Interviewer: What is the target?

Designer: A bacterial protein containing an RNase H type-1 domain. The site combines a helical surface, the edge of a strand and neighbouring loops.

Interviewer: The target sequence is MASTSDGPPTEEVVLYVDGAARGNPGKAGIGVVLRDKRDKVIEEAGQYIGETTNNVAEYRALLEGLKRSLARGVKRVEIFSDSELMVRQINGKYRVKSQSLLHLYMEAMKLLSSLTHWKIAHIPRERNSRADALANMAIDARKGIGARE

The starting binder, a nanobody, is QVQLVESGGGLVQAGGSLRLSCAASRRTDGDYTMAWFRQAPGKEREFVAKILWEIGITTYGDSVKGRFTISRDKGKNTVYLQMDSLKPEDTAVYYCAAKEGNPGGYEPSDYDYWGQGTQVTVSS

This is the structural model for those sequences.
């Protein structure tokens, strides 16, 4: 019934990432969606990450997506994000000035350097709806957990 | 716009060392990637090493990992390739390359600017 991963490793993925914060800073979550080249979902996750800023949440989503990709043995990644700032920073077009973002940027670049190939591009929010939904569901679930079900 | 000038090539015995330099004509405000490629006779250009200028993260081709070290001097706008434990297989013309920004690949087509090359010959 359940299949194990005894086929060849997934070599190439398309990765969608989104960070959401309710306030800046505020309660924050991340969403990641890994798809194969045929647009089939391989893996998706949402995670509550505590209280932080919008930009930190976006970087945390990227890091989580990259870690999950690398854990699967992925060598080539095409990345989509609705954070124009992060996309331009990763592409080397904008300088990272914030100390907290600089640490995250450096970690991201280190993970990217272990790939055979990568690309990152901006997409509009409506093209990133599943990652956005996962991020928001993670925030909502966190709030509901402490409310006495 | 960016001019790259390599130096330091020459003839060296197997097991020896050589250091290449590549001076660049300008700085960049964002991340800027410098790389070394090499081309042996009858072969395609092969990725050797790259360095992200601002943060110093380096990547090496498998055939040179552990033997070659890329570094930079920001004050001189210069990138270096320290080549140790040289083998006859390392004989090639070595090219400095540059990209404004952070390229996601290791192909010559990912780089915009190229030097003329410097010959390295490793004798048995």
């Amino acid at each position: 019934m359940a299949s194990t991963s005894d086929g060849p490793p997934t070599e190439e993925v398309v990765l969608y990432v989104d960070g959401a914060a309710r306030g800046n800073p505020g309660k924050a979550g991340i969403g990641v969606v890994l798809r194969d080249k045929r647009d089939k979902v391989i893996e998706e996750a949402g995670q509550y990450i505590g209280e932080t800023t919008n930009n930190v949440a976006e970087y945390r989503a990227l890091l989580e997506g990259l870690k999950r990709s690398l854990a699967r043995g992925v060598k080539r990644v095409e990345i989509f994000s609705d954070s124009e700032l992060m996309v331009r920073q990763i592409n080397g077009k904008y300088r990272v000035k914030s100390q907290s973002l600089l640490h995250l940027y450096m970690e991201a670049m280190k993970l990217l350097s272990s790939l055979t190939h990568w690309k990152i591009a901006h997409i509009p929010r409506e093209r990133n709806s599943r990652a956005d939904a996962l991020a928001n569901m993670a925030i909502d679930a966190r709030k509901g957990i402490g409310a006495r079900e | 716009q960016v001019q790259l000038v390599e130096s330091g090539g020459g003839l060296v015995q197997a097991g020896g060392s050589l250091r290449l330099s590549c001076a660049a004509s300008r700085r960049t405000d964002g991340d800027y990637t410098m790389a070394w490629f090499r081309q042996a006779p009858g072969k395609e250009r092969e990725f050797v090493a790259k360095i992200l200028w601002e943060i110093g993260i380096t990547t090496y081709g498998d055939s040179v990992k552990g033997r070659f070290t890329i570094s930079r001097d920001k004050g001189k706008n210069t990138v270096y390739l320290q080549m140790d434990s040289l083998k006859p297989e390392d004989t090639a013309v070595y090219y400095c390359a540059a990209k404004e920004g952070n390229p996601g690949g290791y192909e010559p087509s990912d780089y915009d600017y190229w030097g003329q090359g410097t010959q390295v010959t490793v004798s048995s």

How should we read the results?

Designer: Every structure and binding outcome here is computed, not measured. Substitutions are all in the binder, and numbering runs sequentially along each chain, without an antibody scheme. Each candidate is compared with the working design, the best so far.

Interviewer: Take I55→L + I57→L in CDR2. I55 rests against target Y105, M106 and M109, and I57 against M109 and K110. Would this candidate bind less well than the start?

Designer: Yes, it is predicted to. L55 keeps only target Y105 and L57 only M109, while binder N102 loses its hydrogen bond to Y105 and its contact with M109. Moving both side-chain branches probably loosens the fit against the helix.

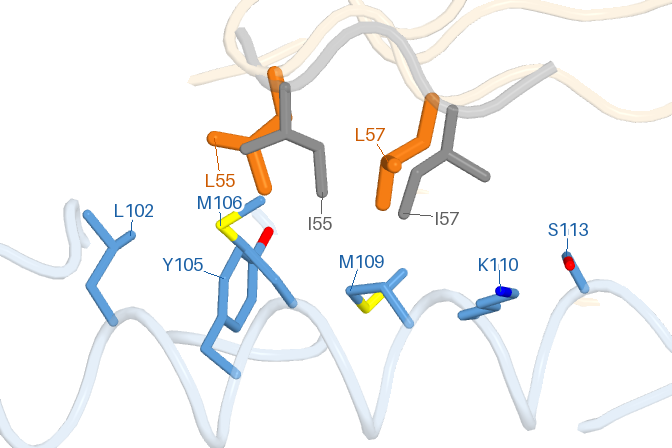
I55→L + I57→L near target Y105, M106, M109 and K110, with old side chains gray, new ones orange and target residues blue. These views use one predicted model apiece and draw its polar contacts as dashes; the text follows the consensus of the predictions, so the two can differ.

Interviewer: Next is I55→V + N102→I. In CDR3, N102 hydrogen-bonds to target I90, N91 and Y105 and lies against M109 and W118. Does the pair cost any binding?

Designer: No, predicted binding improves, and this becomes the working design. V55 touches target Y105 and M106 but not M109. I102 gives up the I90 and Y105 bonds, keeps the other contacts and adds G92. A nonpolar side chain may suit M109 and W118, but this candidate cannot separate the two substitutions.

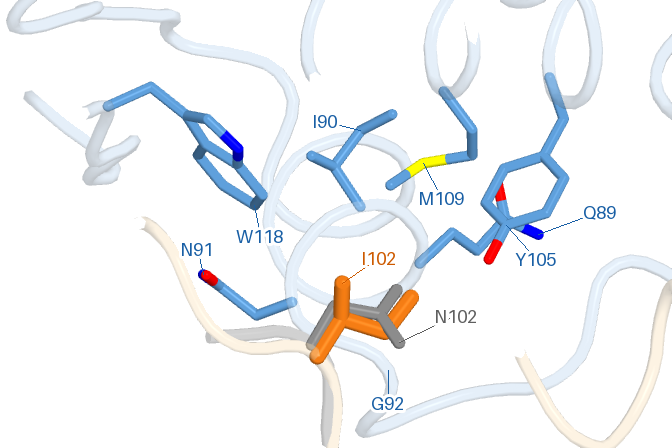
N102→I among target N91, G92, Y105, M109 and W118.

Interviewer: The backbone of binder G104 hydrogen-bonds to target H117 and W118. Is G104→W stronger, weaker or unchanged?

Designer: Much weaker in the prediction, with no reliable bound arrangement. A backbone this close to the target strand probably leaves no room for tryptophan.

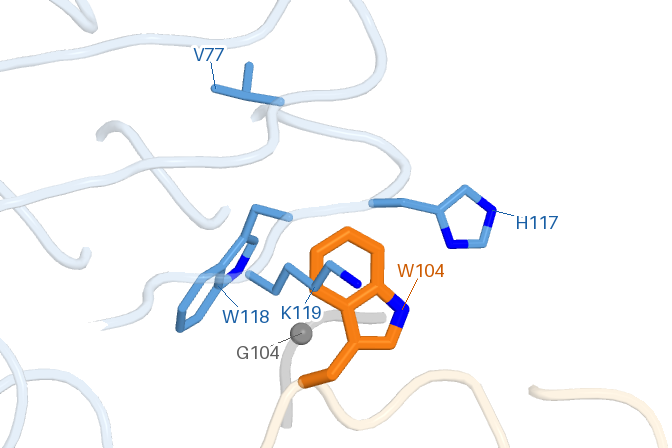
G104→W beside target H117, W118 and K119.

Interviewer: G104→L puts a smaller side chain at that same strand contact. Keep it or drop it?

Designer: Drop it; predicted binding suffers badly, again without a dependable placement. Leucine may still be too large, or the loop may need backbone angles that favor glycine.

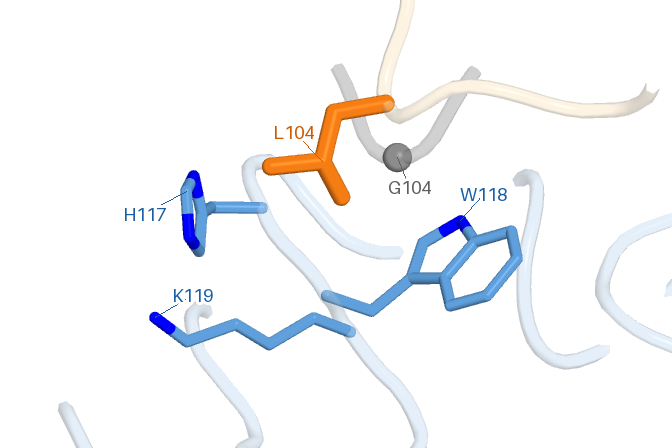
G104→L beside target H117, W118 and K119.

Interviewer: Binder I102 sits against target N91, G92, M109 and W118. After I102→H, does the binder attach better?

Designer: Yes, it is expected to, and H102 joins the working design. It keeps those contacts and restores a hydrogen bond to target Y105, though binder D29 loses a backbone bond to target R95. Histidine's ring plausibly offers both a packing surface and a polar partner for the tyrosine.

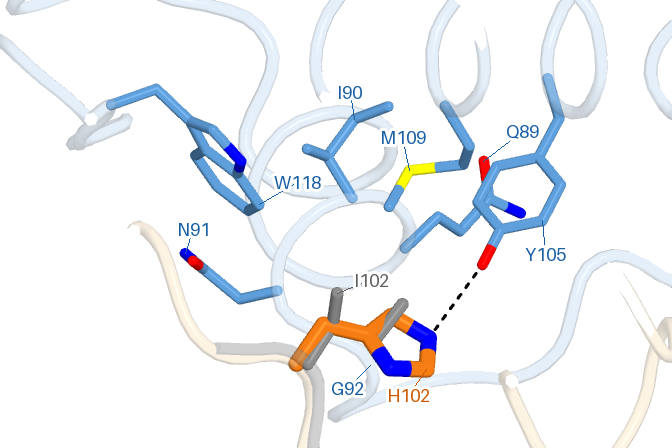
I102→H among target N91, G92, Y105, M109 and W118.

Interviewer: Binder P103 only grazes target W118. Does P103→A outperform the working design?

Designer: No, it is predicted to fall far behind, and its docking is uncertain. So light a contact hardly explains that. Proline may instead hold the loop in shape between H102 and G104.

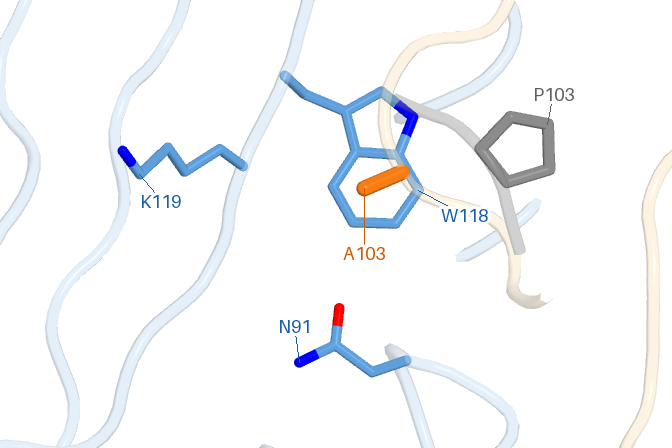
P103→A near target N91, W118 and K119.

Interviewer: Consider V55→I + G101→H. V55 leans on target Y105, while G101 brushes N91, G92 and K93. Would this candidate bind less well?

Designer: Yes, far less well by prediction, with no trustworthy complex. Isoleucine was accommodated at 55 in the starting design, so I suspect crowding by H101, but neither substitution is isolated.

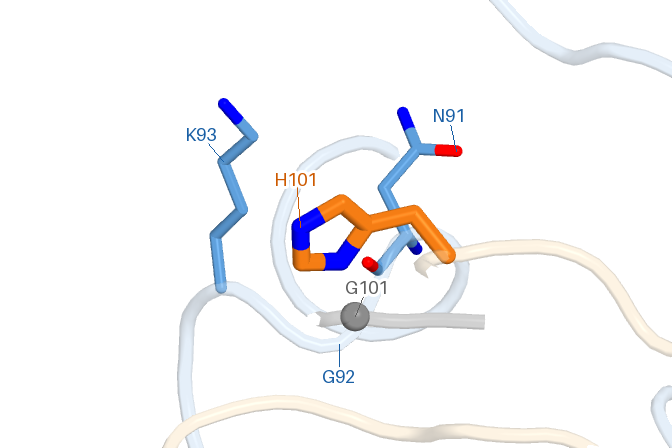
G101→H near target N91, G92 and K93.

Interviewer: Does P103→G, removing the ring that skims target W118, cost anything?

Designer: Yes, much of the predicted binding, and no clear binding position emerges. Glycine's flexibility would be a liability if proline braces this loop.

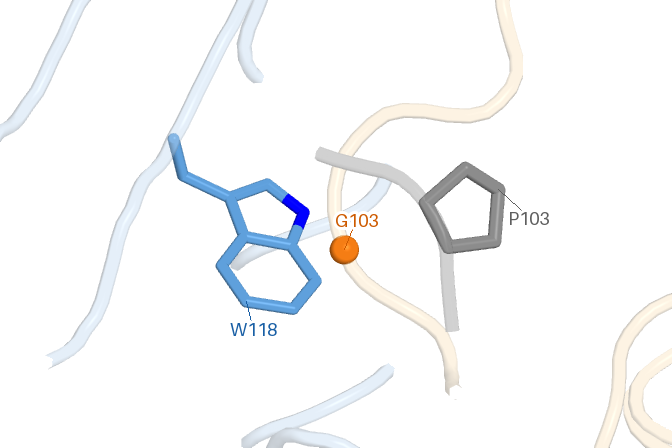
P103→G near target W118, with the variant laid onto the earlier design's pose.

Interviewer: P103→M puts a longer side chain by target W118. Stronger, weaker or no change?

Designer: Much weaker, as modelled. M103 reaches target K119, binder I57 trades target M106 for M109, and H102 gains a bond to the target's I90 backbone. But binder D31 and L52 lose their packing against target G92 and M109, respectively. The interface seems to shift without proline.

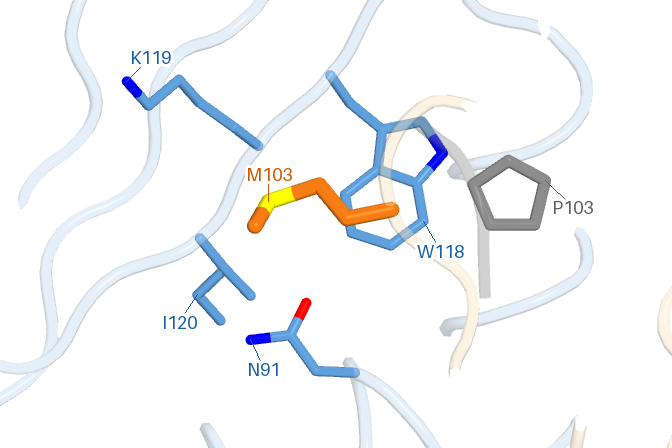
P103→M near target N91, W118, K119 and I120.

Interviewer: Binder E100 has only a glancing contact with target K93. Would you keep E100→Q?

Designer: Either way; predicted binding hardly moves, so E100 stays. Glutamine is just as marginal against K93, suggesting the negative charge contributes little.

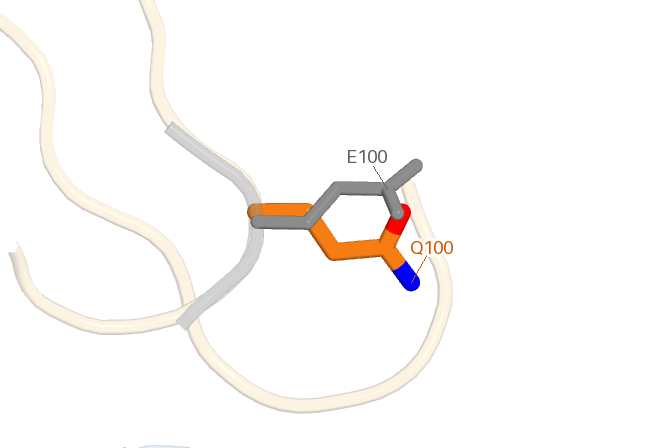
E100→Q, with no target residue close enough to be drawn.

Interviewer: Binder I57 now lies against target M106 and K110. Does I57→E make it attach better?

Designer: No, it is expected to attach far less well, without a convincing orientation. Glutamate could in principle pair with K110, but placing a charge against the methionines probably costs more.

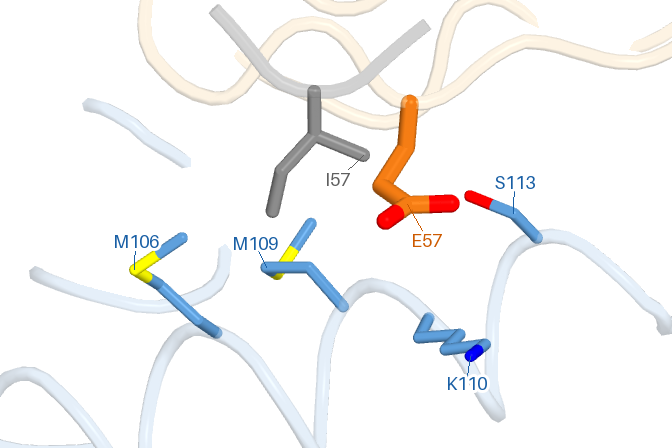
I57→E near target M106, M109, K110 and S113.

Interviewer: H102→F + P103→A replaces both the histidine bonded to target Y105 and the proline beside W118. Does it outperform the working design?

Designer: No, it underperforms greatly in the prediction and has no secure placement. P103→A does that alone, so this says little about phenylalanine.

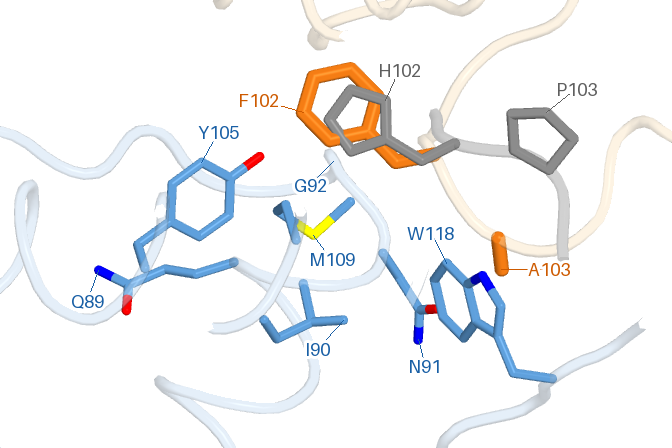
H102→F + P103→A near target N91, Y105, M109 and W118.

Interviewer: Would H102→S, replacing the ring that meets target G92, Y105, M109 and W118, bind less well?

Designer: Yes, predicted binding falls sharply, and the complex is uncertain. Serine can hydrogen-bond, but is probably too short to fill this space.

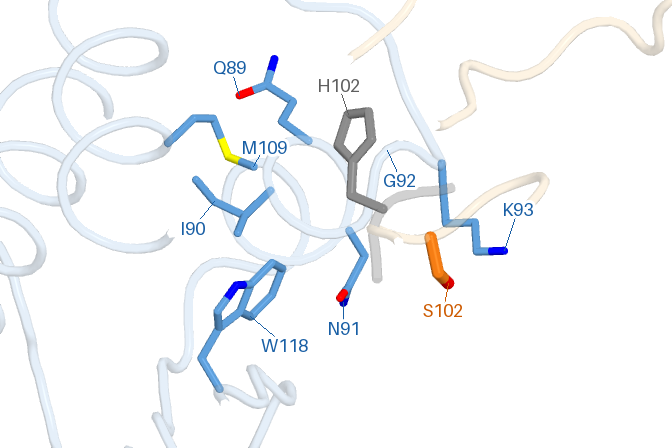
H102→S near target N91, G92, M109 and W118, with the variant laid onto the earlier design's pose.

Interviewer: In CDR1, D31 touches target G92 and bonds to it backbone to backbone; G101 skirts target N91 through K93. Is there a cost to D31→E + G101→K?

Designer: Yes, a large predicted loss, with no credible docking. Both residues grow beside the same target loop, and lysine brings a positive charge near K93. Either substitution could be responsible.

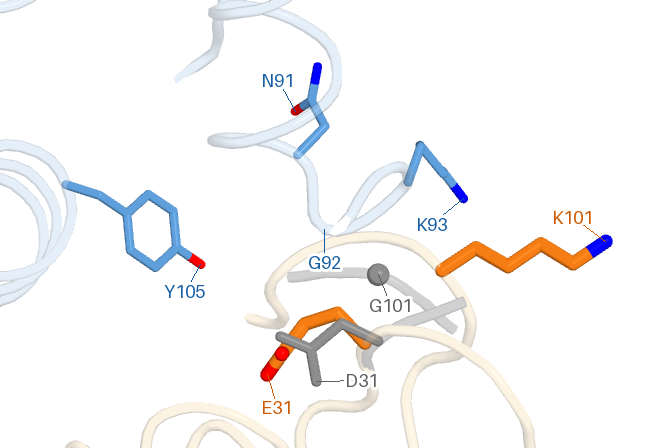
D31→E + G101→K near target N91, G92 and K93, with the variant laid onto the earlier design's pose.

Interviewer: H102→N restores the original residue where histidine contacts target N91, G92, Y105, M109 and W118. Stronger, weaker or the same?

Designer: Predicted to be much weaker. Yet N102 keeps the Y105 bond and adds one to target I90, while binder Y106 gains one to the target's L115 backbone. Only the G92 packing disappears, so the contacts don't fully explain it. Filling the space may matter more than extra hydrogen bonds.

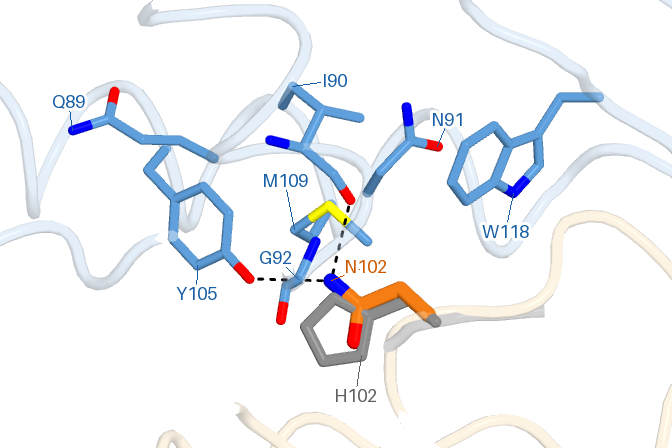
H102→N among target I90, N91, G92, Y105, M109 and W118.

Interviewer: Now T28→I + H102→F. T28, in CDR1, has no consistent target contact, while H102 bonds to target Y105. Keep or drop?

Designer: Drop it; computed binding is far poorer, and the arrangement is unresolved. Phenylalanine is bulkier than histidine and cannot make that bond, so it is the likelier cause, though T28→I might disturb its own loop.

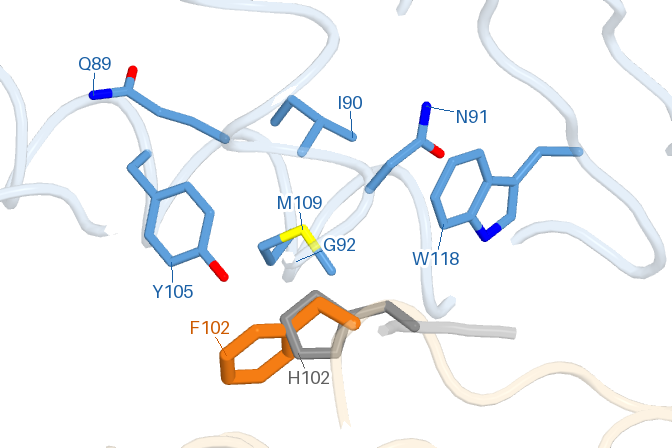
H102→F near target N91, Y105, M109 and W118.

Interviewer: What about I57→L alone, where isoleucine touches target M106 and K110? Does the binder attach better?

Designer: Yes, it is predicted to, and L57 enters the working design. It keeps target K110 and exchanges M106 for M109, so leucine's shape may fit this part of the helix better. The earlier loss with I55→L + I57→L may therefore reflect L55 or the different residue at 102.

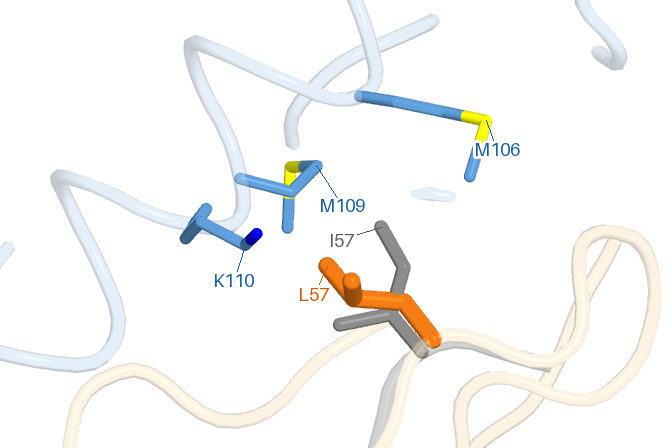
I57→L against target M106, M109 and K110.

Interviewer: Take G30→Y + H102→F. G30 lightly contacts target G92, K93 and R95, and H102 nestles by Y105 and W118. Does this outperform the working design?

Designer: No, it is predicted to do far worse, with no reliable complex. Tyrosine may crowd the target loop. Every candidate with F102 fares badly, but each carries another substitution, so its role remains unproven.

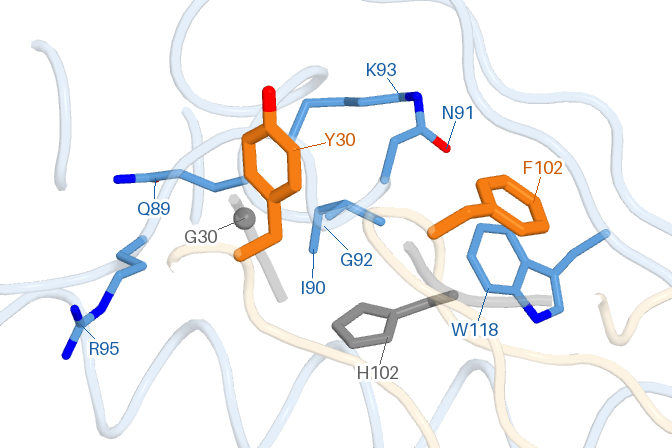
G30→Y + H102→F near target N91, G92, K93, R95 and W118.

Interviewer: Which design is best overall?

Designer: The one carrying I55→V + I57→L + N102→H. It is predicted to bind far better than the start, with a confidently modelled interface.

Its sequence is QVQLVESGGGLVQAGGSLRLSCAASRRTDGDYTMAWFRQAPGKEREFVAKILWEVGLTTYGDSVKGRFTISRDKGKNTVYLQMDSLKPEDTAVYYCAAKEGHPGGYEPSDYDYWGQGTQVTVSS

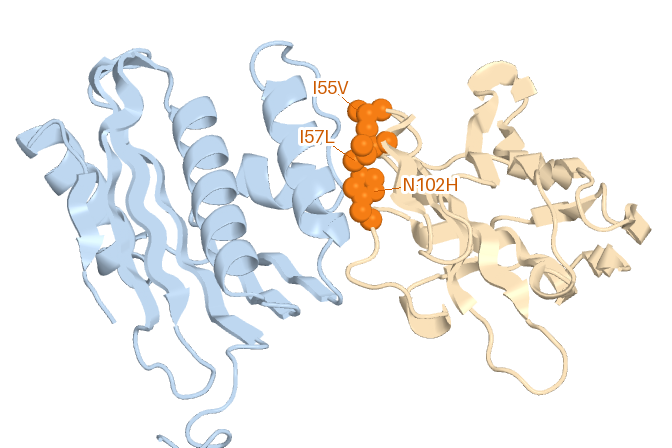
The final complex, with the target pale blue, the binder pale orange and side chains that differ from the start as orange spheres.

Interviewer: So what does this target want from a binder?

Designer: The predictions favor nonpolar CDR2 side chains along the target helix: L52 on M109, V55 on Y105 and M106, and L57 on M109 and K110. In CDR3 they favor histidine at 102, which packs against target G92, M109 and W118 while bonding to Y105. Proline should follow at 103, then glycine at 104, whose backbone bonds to target H117 and W118.

Around that core, binder D31 bonds to the backbone of target G92, and Y106 to that of S113. Binder E54 forms a salt bridge with target R95, although binder R27 puts a like charge nearby. Position 100 accepts glutamate or glutamine.

The predictions argue against glutamate at 57, serine or asparagine at 102, replacing P103, and bulk at 104. Phenylalanine at 102 and larger residues at 30, 31 or 101 also look risky, though that evidence comes only from paired substitutions.